# Designing a minibinder against shikimate kinase

The target is shikimate kinase from Planctomycetota, possibly a single domain of it.

Target sequence: MKVVLIGYRASGKTTVGRLLASCLQWPLLDVDRGIESKCGKTIKEIFEQDGEPYYREIESQVVSEMCGQDRHVIAFGGGTIMREQNQVHAQRDALVVYLQADAKELWRRMQLDPDTEKNRPNLSQDGFKEVVEMLAIREPTYIKCANLTLDATKSSEILAQAIIDVIPSSP

Starting binder: NLEEKEEIFAALMKQIRYLAKRLVEAFEEGDEEDAEEALDQIIRTSRNAKVLLKKMFEERAKQ

Predicted complex (target, then binder):
């Protein structure tokens, strides 16, 4: 079994994932890092040089490879779960956790994150209205795919413990 | 604490109710693959709920 973390940008997937993986003594895999490693480029460079369709194809390859791993914590990018084939891989023998926050909270976190401009394409060009619109488009899929939805405004320690509390003990 | 676990348990129950509705709709539409997937997710989510429920009773016993 594995744990898959889903949710919009700045929902805390990487921070919670890192803490969770440490507590479980499981490796952490990050889809965005996997994409960058596979292409030898940043996500920003991939979007600018190769375009979104190419990025999504590489993303699906990375997801297929990562979701085949047992006893891993896997952090998805904000749009990763939106493709049906990625949904299938994420849900197979997994606990899928949606870290939920409203658009106002997500926007506030994006403005405070010093790495936001470096790690996400178009974020500095995206206003609060884009967060509202994209979350409205994506959230039904987050809810559909998740086994567990958690309030992302809680601390990373509370969120990690909540996930640990629902994981079956290994034999 | 127990109140936090109760909130998580409620979230798991909400998801099971959603999946049960999805299962019935898939059956009515003749979508066998979706019905089987919804049922598999109910089973996995119920296992998670069972783990949490044991801990909730342990916490209650400490009171």
């Amino acid at each position: 079994m594995k744990v898959v973390l889903i949710g919009y940008r700045a929902s805390g997937k990487t921070t919670v994932g890192r803490l969770l993986a440490s507590c479980l003594q499981w490796p952490l895999l990050d889809v965005d890092r996997g994409i960058e490693s596979k292409c030898g480029k940043t996500i920003k460079e991939i979007f600018e040089q190769d375009g979104e369709p190419y990025y999504r194809e590489i993303e699906s390859q990375v997801v297929s490879e990562m979701c085949g791993q047992d006893r891993h914590v896997i952090a998805f990018g904000g749009g990763t779960i939106m493709r049906e084939q990625n949904q299938v891989h994420a849900q197979r023998d997994a606990l899928v956790v949606y870290l939920q926050a409203d658009a106002k909270e997500l926007w506030r976190r994006m403005q405070l994150d010093p790495d936001t401009e470096k790690n996400r394409p178009n974020l500095s060009q995206d206003g609060f209205k884009e967060v509202v619109e994209m979350l409205a488009i994506r959230e039904p899929t987050y809810i559909k795919c998740a086994n567990l939805t958690l309030d992302a405004t809680k601390s990373s320690e509370i969120l990690a413990q909540a996930i640990i509390d629902v994981i079956p003990s290994s034999p | 604490n127990l109140e936090e676990k109760e909130e998580i348990f409620a979230a798991l129950m909400k998801q099971i109710r959603y999946l049960a509705k999805r299962l019935v709709e898939a059956f009515e539409e003749g979508d066998e693959e979706d019905a089987e997937e919804a049922l598999d997710q109910i089973i996995r989510t119920s296992r998670n709920a069972k783990v949490l429920l044991k801990k909730m009773f342990e916490e209650r016993a400490k009171q």

All structures and outcomes here come from computation, not from experiment.

## Round 1

What does E4P, near the start of the binder's first helix, do?

Prediction: It is essentially neutral, and the starting design remains the running best. Binder E4 only grazes target I158, so there is probably little to lose. Proline makes no lasting contact, while binder K55 gains a hydrogen bond to the target's I164 backbone.

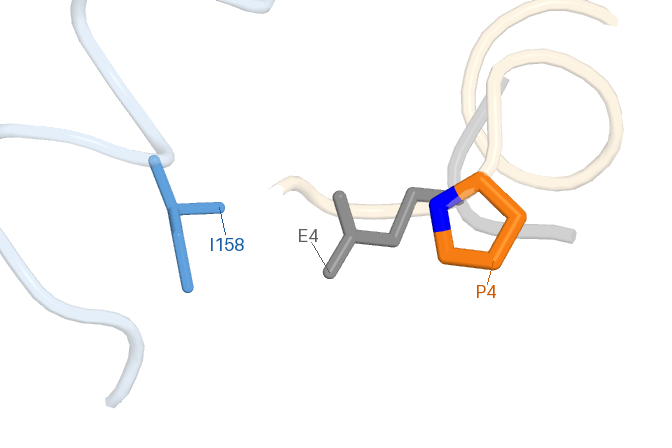
E4P beside target I158, with the old side chain gray, the new one orange and the target residue blue. These views use one predicted model apiece and draw its polar contacts as dashes; the text follows the consensus of the predictions, so the two can differ.

## Round 2

How does E4R + E37Q + K55Y fare?

Prediction: It scores far below the running best, with no reliable placement on the target. Binder E4 and E37 make only glancing contacts, but K55, in the second helix, forms a salt bridge and a backbone hydrogen bond with target D165. Tyrosine cannot keep that charge pair, a possible cause that this combination does not isolate.

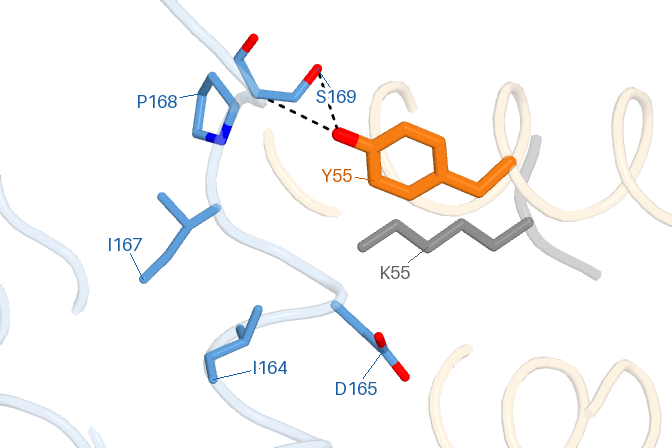
K55Y with target I164, D165, I167, P168 and S169.

## Round 3

What follows from Y18F + N48D + K55P?

Prediction: A large predicted loss, with the binding arrangement uncertain. In the running best, Y18 rests against target K144, while N48 and K55 hydrogen-bond to the backbone of target V166 and D165, respectively. Aspartate lacks asparagine's donor group and proline disrupts helices, so either could contribute.

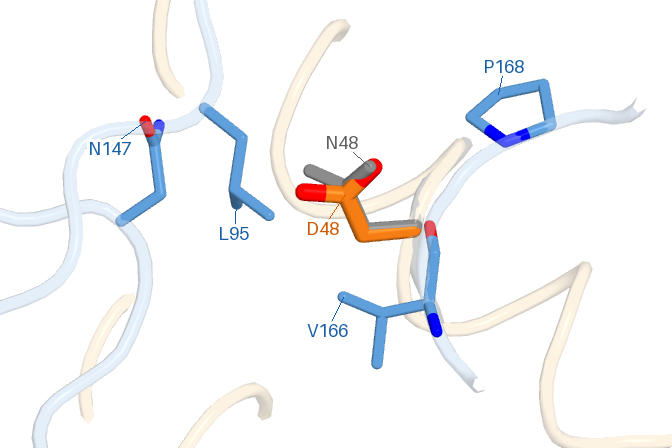
N48D, overlaid on the earlier pose, with target L95, N147, V166 and P168.

## Round 4

How does L12E + Y18F + L52M compare?

Prediction: It is computed to be strongly unfavorable, and its contacts cannot be trusted. Beforehand, binder L12 lies against target L148, Y18 against K144, and L52 against D165 and V166. Putting a charge into the leucine pair is a plausible cost, though the other substitutions may share the blame.

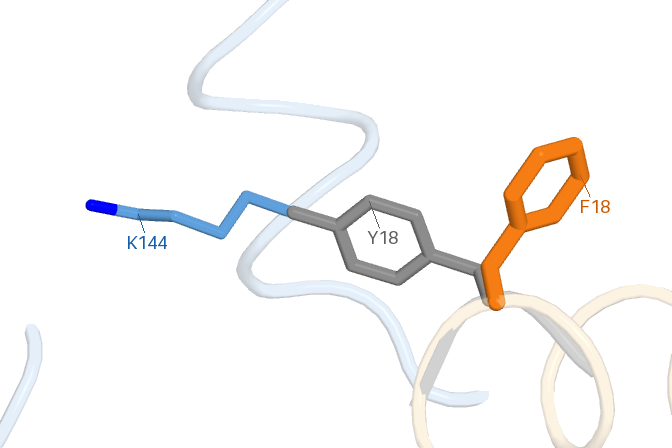
Y18F beside target K144, superimposed on the earlier pose.

## Round 5

What happens with Q41Y + R44D in the second helix?

Prediction: The modelled interface deteriorates, and the binder's position becomes uncertain. Binder Q41 only brushes the target, whereas R44 donates a hydrogen bond to the target's Q91 backbone. Aspartate cannot do that, and tyrosine may add awkward bulk.

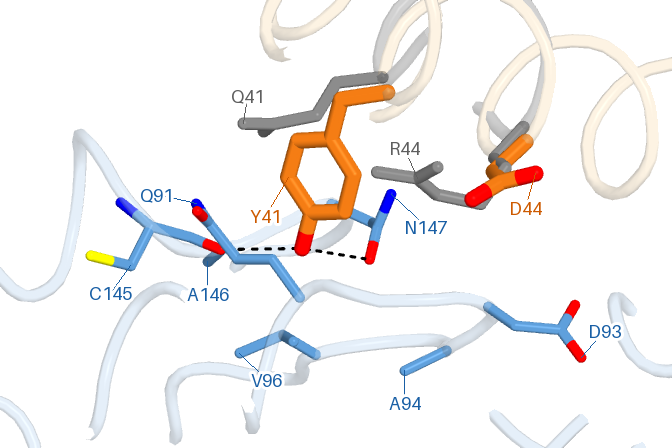
Q41Y + R44D near target Q91, D93, A94 and N147.

## Round 6

What is the effect of E7Y alone?

Prediction: It scores below the running best. Binder E7, in the first helix, forms a salt bridge with target K154, while tyrosine merely skims D151 and K154. The ring apparently does not compensate for the lost charge pair.

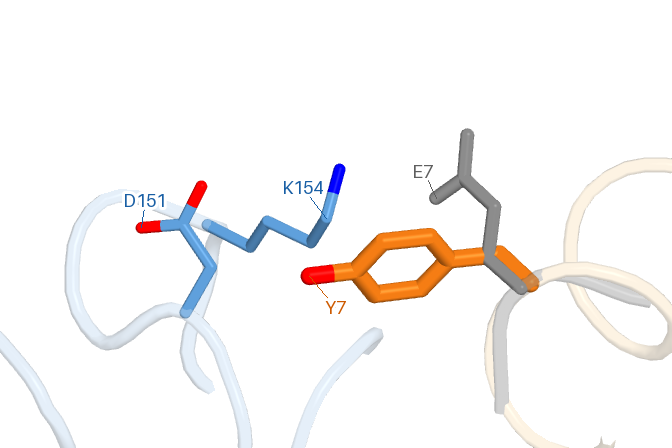
E7Y with target D151 and K154.

## Round 7

Does V51M change anything?

Prediction: It is predicted to be harmful. Binder V51 nestles against target V166, I167 and P168, where a helix runs into a loop. The longer methionine may fit this spot less well, although no dependable model shows its contacts.

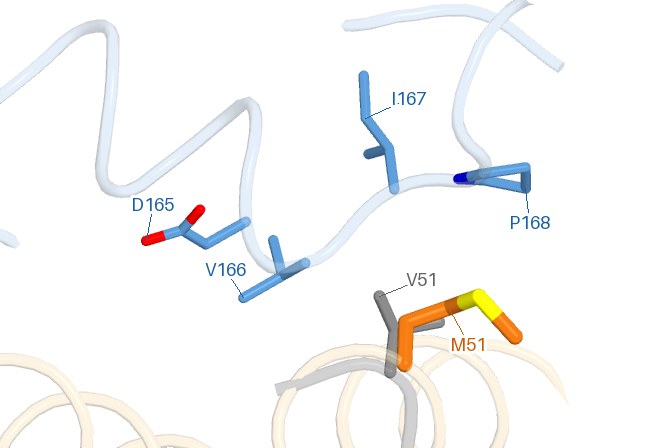
V51M with target D165 through P168.

## Round 8

What does L12V + L52K bring?

Prediction: The modelled interface deteriorates sharply, leaving no clear binding geometry. Valine may fall short of target L148, and lysine brings a charge to the binder position that covers target V166. Any attraction to neighboring D165 appears insufficient to offset these changes.

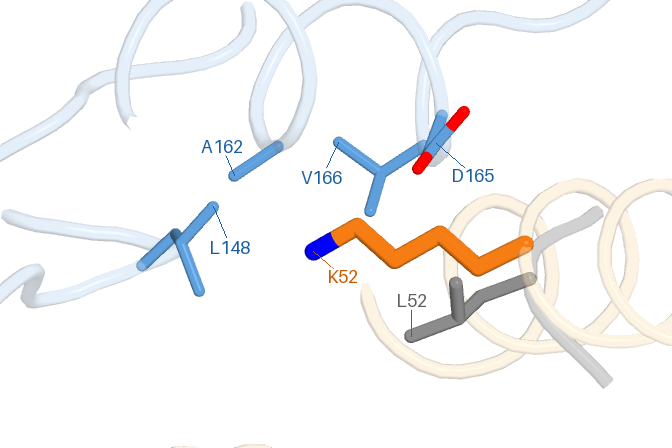
L52K, placed on the earlier pose, with target L148, A162, D165 and V166.

## Round 9

Where does K5H + L52R stand?

Prediction: It scores far below the running best and cannot be placed reliably. Histidine, mostly uncharged, would likely forfeit binder K5's salt bridge with target D165. Arginine meanwhile replaces a nonpolar contact on target D165 and V166 with a long, charged side chain.

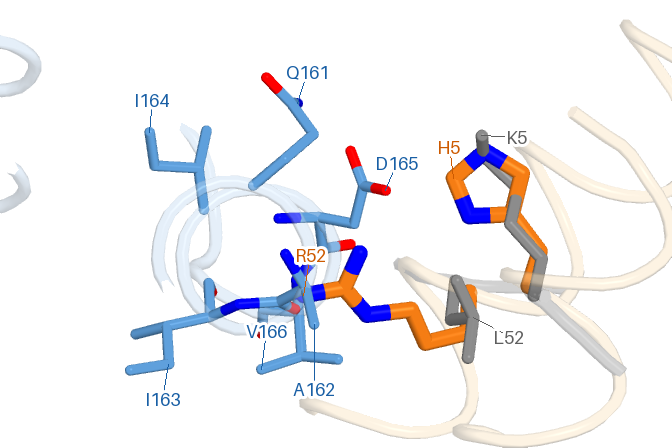
K5H + L52R, overlaid on the earlier pose, with target Q161 through V166.

## Round 10

What about R60L, near the binder's C terminus?

Prediction: It is predicted to be harmless but no help, so it is not kept. Neither arginine nor leucine holds a contact with the target, which probably explains the indifference.

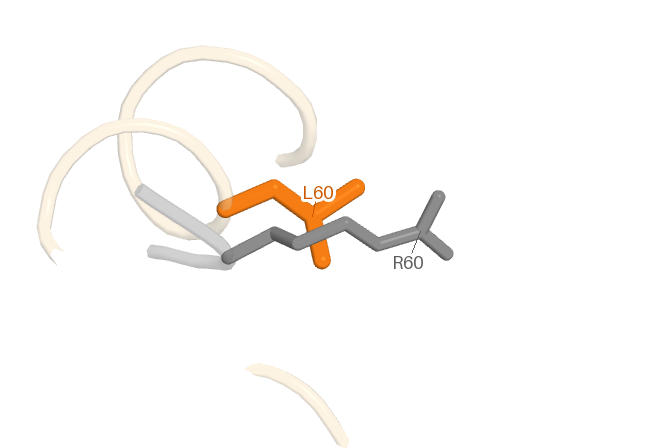
R60L, with no target residue near enough to draw.

## Round 11

How does L52F do by itself?

Prediction: A large predicted loss, with no trustworthy arrangement. Phenylalanine is nonpolar too, so the contact with target D165 and V166 seems to depend on leucine's size and shape. That fits the losses with methionine, lysine and arginine here, although those came with other substitutions.

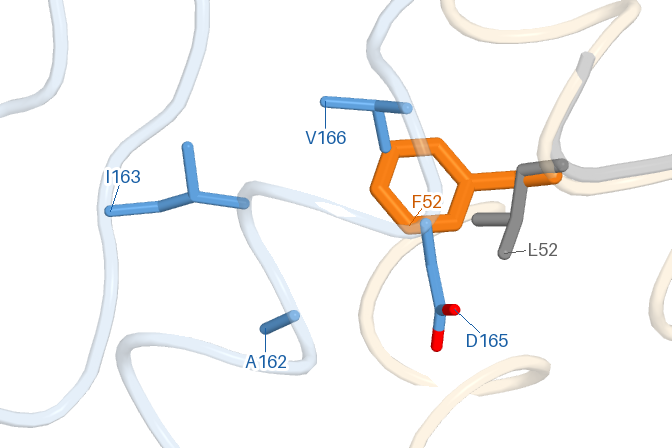
L52F, superimposed on the earlier pose, with target A162, I163, D165 and V166.

## Round 12

What comes of K55R?

Prediction: The modelled interface improves, and this becomes the running best. Binder K55 engages target D165 through both charge and backbone. Arginine gives up the salt bridge but stays against D165 and hydrogen-bonds to the backbone of target I164, D165 and I167. Its several donor groups likely suit the carbonyls exposed at the end of this target helix.

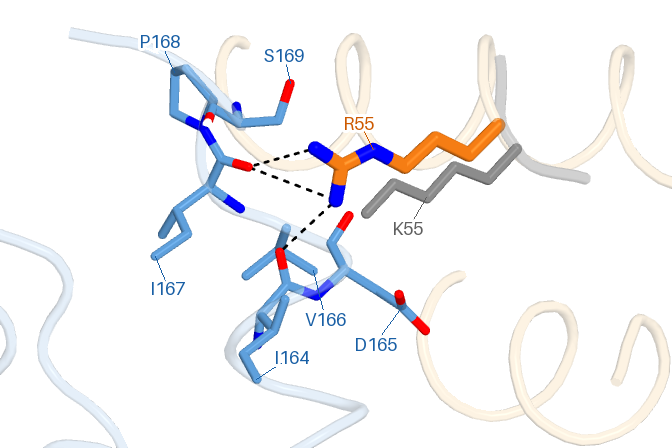
K55R with target I164 through S169.

## Round 13

With R55 in place, what does A11R + N48F do?

Prediction: It scores far above the running best and replaces it. Binder A11 hardly reaches the target's strand, whereas R11 hydrogen-bonds to its T149 backbone and lies along L150. Binder F48 gives up asparagine's hydrogen bond to target V166 but spreads over M1, A94, L95, N147 and V166, a largely nonpolar patch suited to a ring. Binder Q41 also settles against target Q91. Both substitutions add contacts, so neither can claim the gain alone.

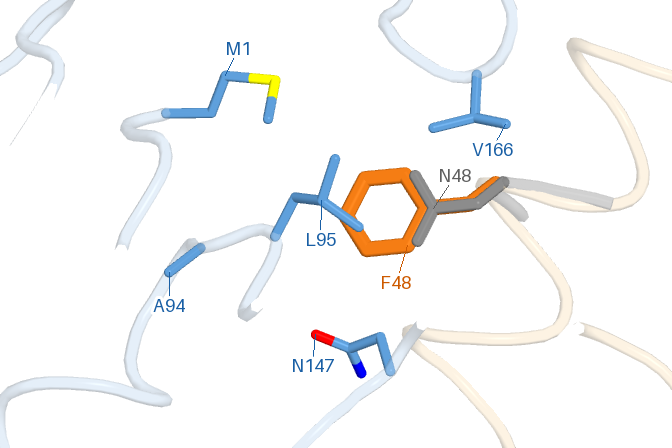
N48F with target M1, A94, L95, N147 and V166.

## Round 14

What is the result of adding E33K + E37R + R44T?

Prediction: A predicted gain, and all three are carried forward. Binder E33 and E37 have no stable partners, but K33 and R37 both form salt bridges with target E84, and R37 hydrogen-bonds to Q87 and Q91. Positive charge appears to complement this target helix.

Binder R44, by now only loosely touching the target, gives way to a threonine that hydrogen-bonds to target N147. Binder Q41 gains a bond to the target's K144 backbone, and a close approach of like charges between binder R22 and K144 disappears. The individual contributions remain unresolved.

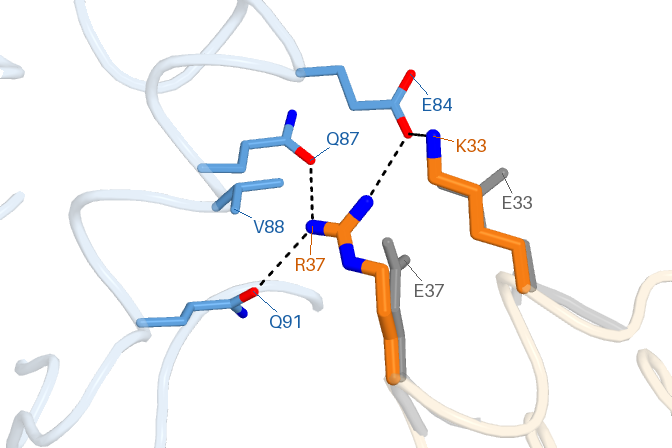
E33K + E37R with target E84, Q87, V88 and Q91.

## Round 15

How does the running best respond to E7D + R55F?

Prediction: The pair is computed to be unfavorable and is dropped. The shorter D7 loses the salt bridge to target K154, suggesting that reach matters as well as charge. F55 still touches target D165 but lacks arginine's hydrogen bonds to I164, D165, I167 and S169. Binder K5 also loses its packing against D165, and binder R22 its bond to the target's K144 backbone.

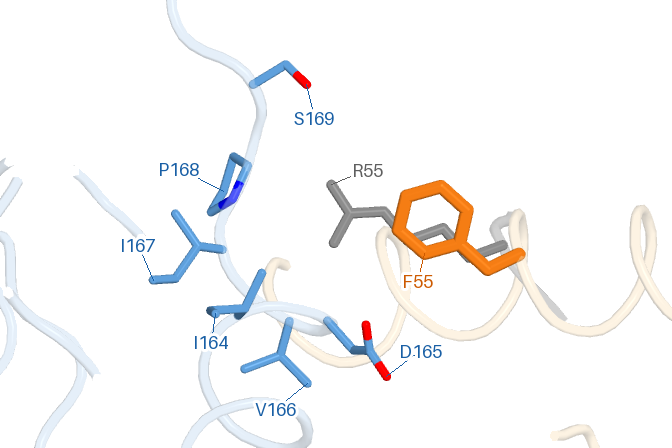
R55F with target I164 through S169.

## Round 16

What does E7R + R11P + F48N yield?

Prediction: It scores far below the running best, with no reliable complex. Binder R7 would face the like charge of target K154. Proline would remove R11's strand contacts and could bend the first helix, while asparagine would cover less of the nonpolar patch under F48. Any of these could contribute.

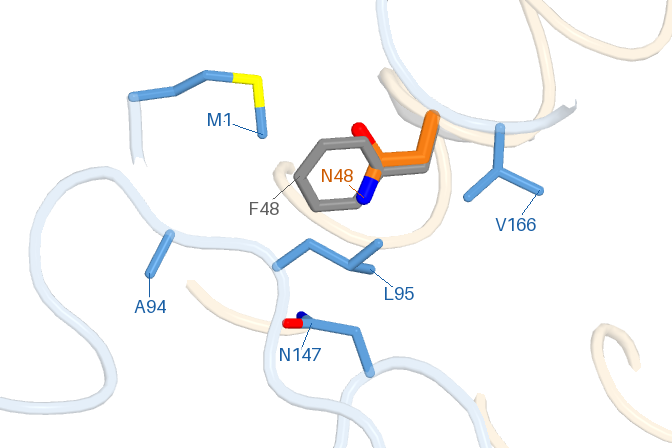
F48N, placed on the earlier pose, with target M1, A94, L95, N147 and V166.

## The overall best design

The design from round 14 carries A11R + E33K + E37R + R44T + N48F + K55R. It scores far above the start, and its interface is predicted with confidence.

Final sequence: NLEEKEEIFARLMKQIRYLAKRLVEAFEEGDEKDAERALDQIITTSRFAKVLLKRMFEERAKQ

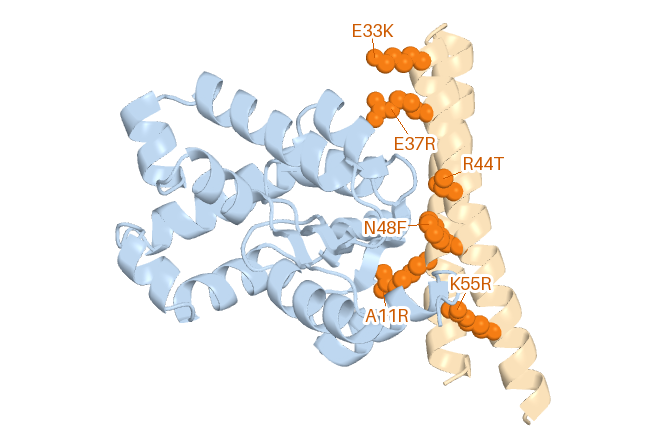
The final complex, with the target pale blue, the binder pale orange and side chains that differ from the start as orange spheres.

## What the target wants from a binder

The predictions favor a closely fitted nonpolar center: binder I8 and L12 on target L148, V51 and L52 around target V166, and an aromatic F48 over target M1, A94 and L95. Single substitutions support keeping valine at 51 and leucine at 52.

Around this center, they favor hydrogen-bond donors that reach the target's backbone. Binder R55 at the helix end has the most direct support, with R11, Q15, R22 and Q41 bonding to backbone elsewhere. Binder T44 and T45 offer small polar side chains to target N147. Complementary charges complete the interface: binder E7 with target K154, K5 with D165, and K33 and R37 with E84.

The predictions argue against extra bulk at binder positions 51 and 52 and against replacing E7. Less directly, since these changes come in combinations, they disfavor charges in the nonpolar center, aromatic rings at 55 and prolines within the contacting stretches of helix.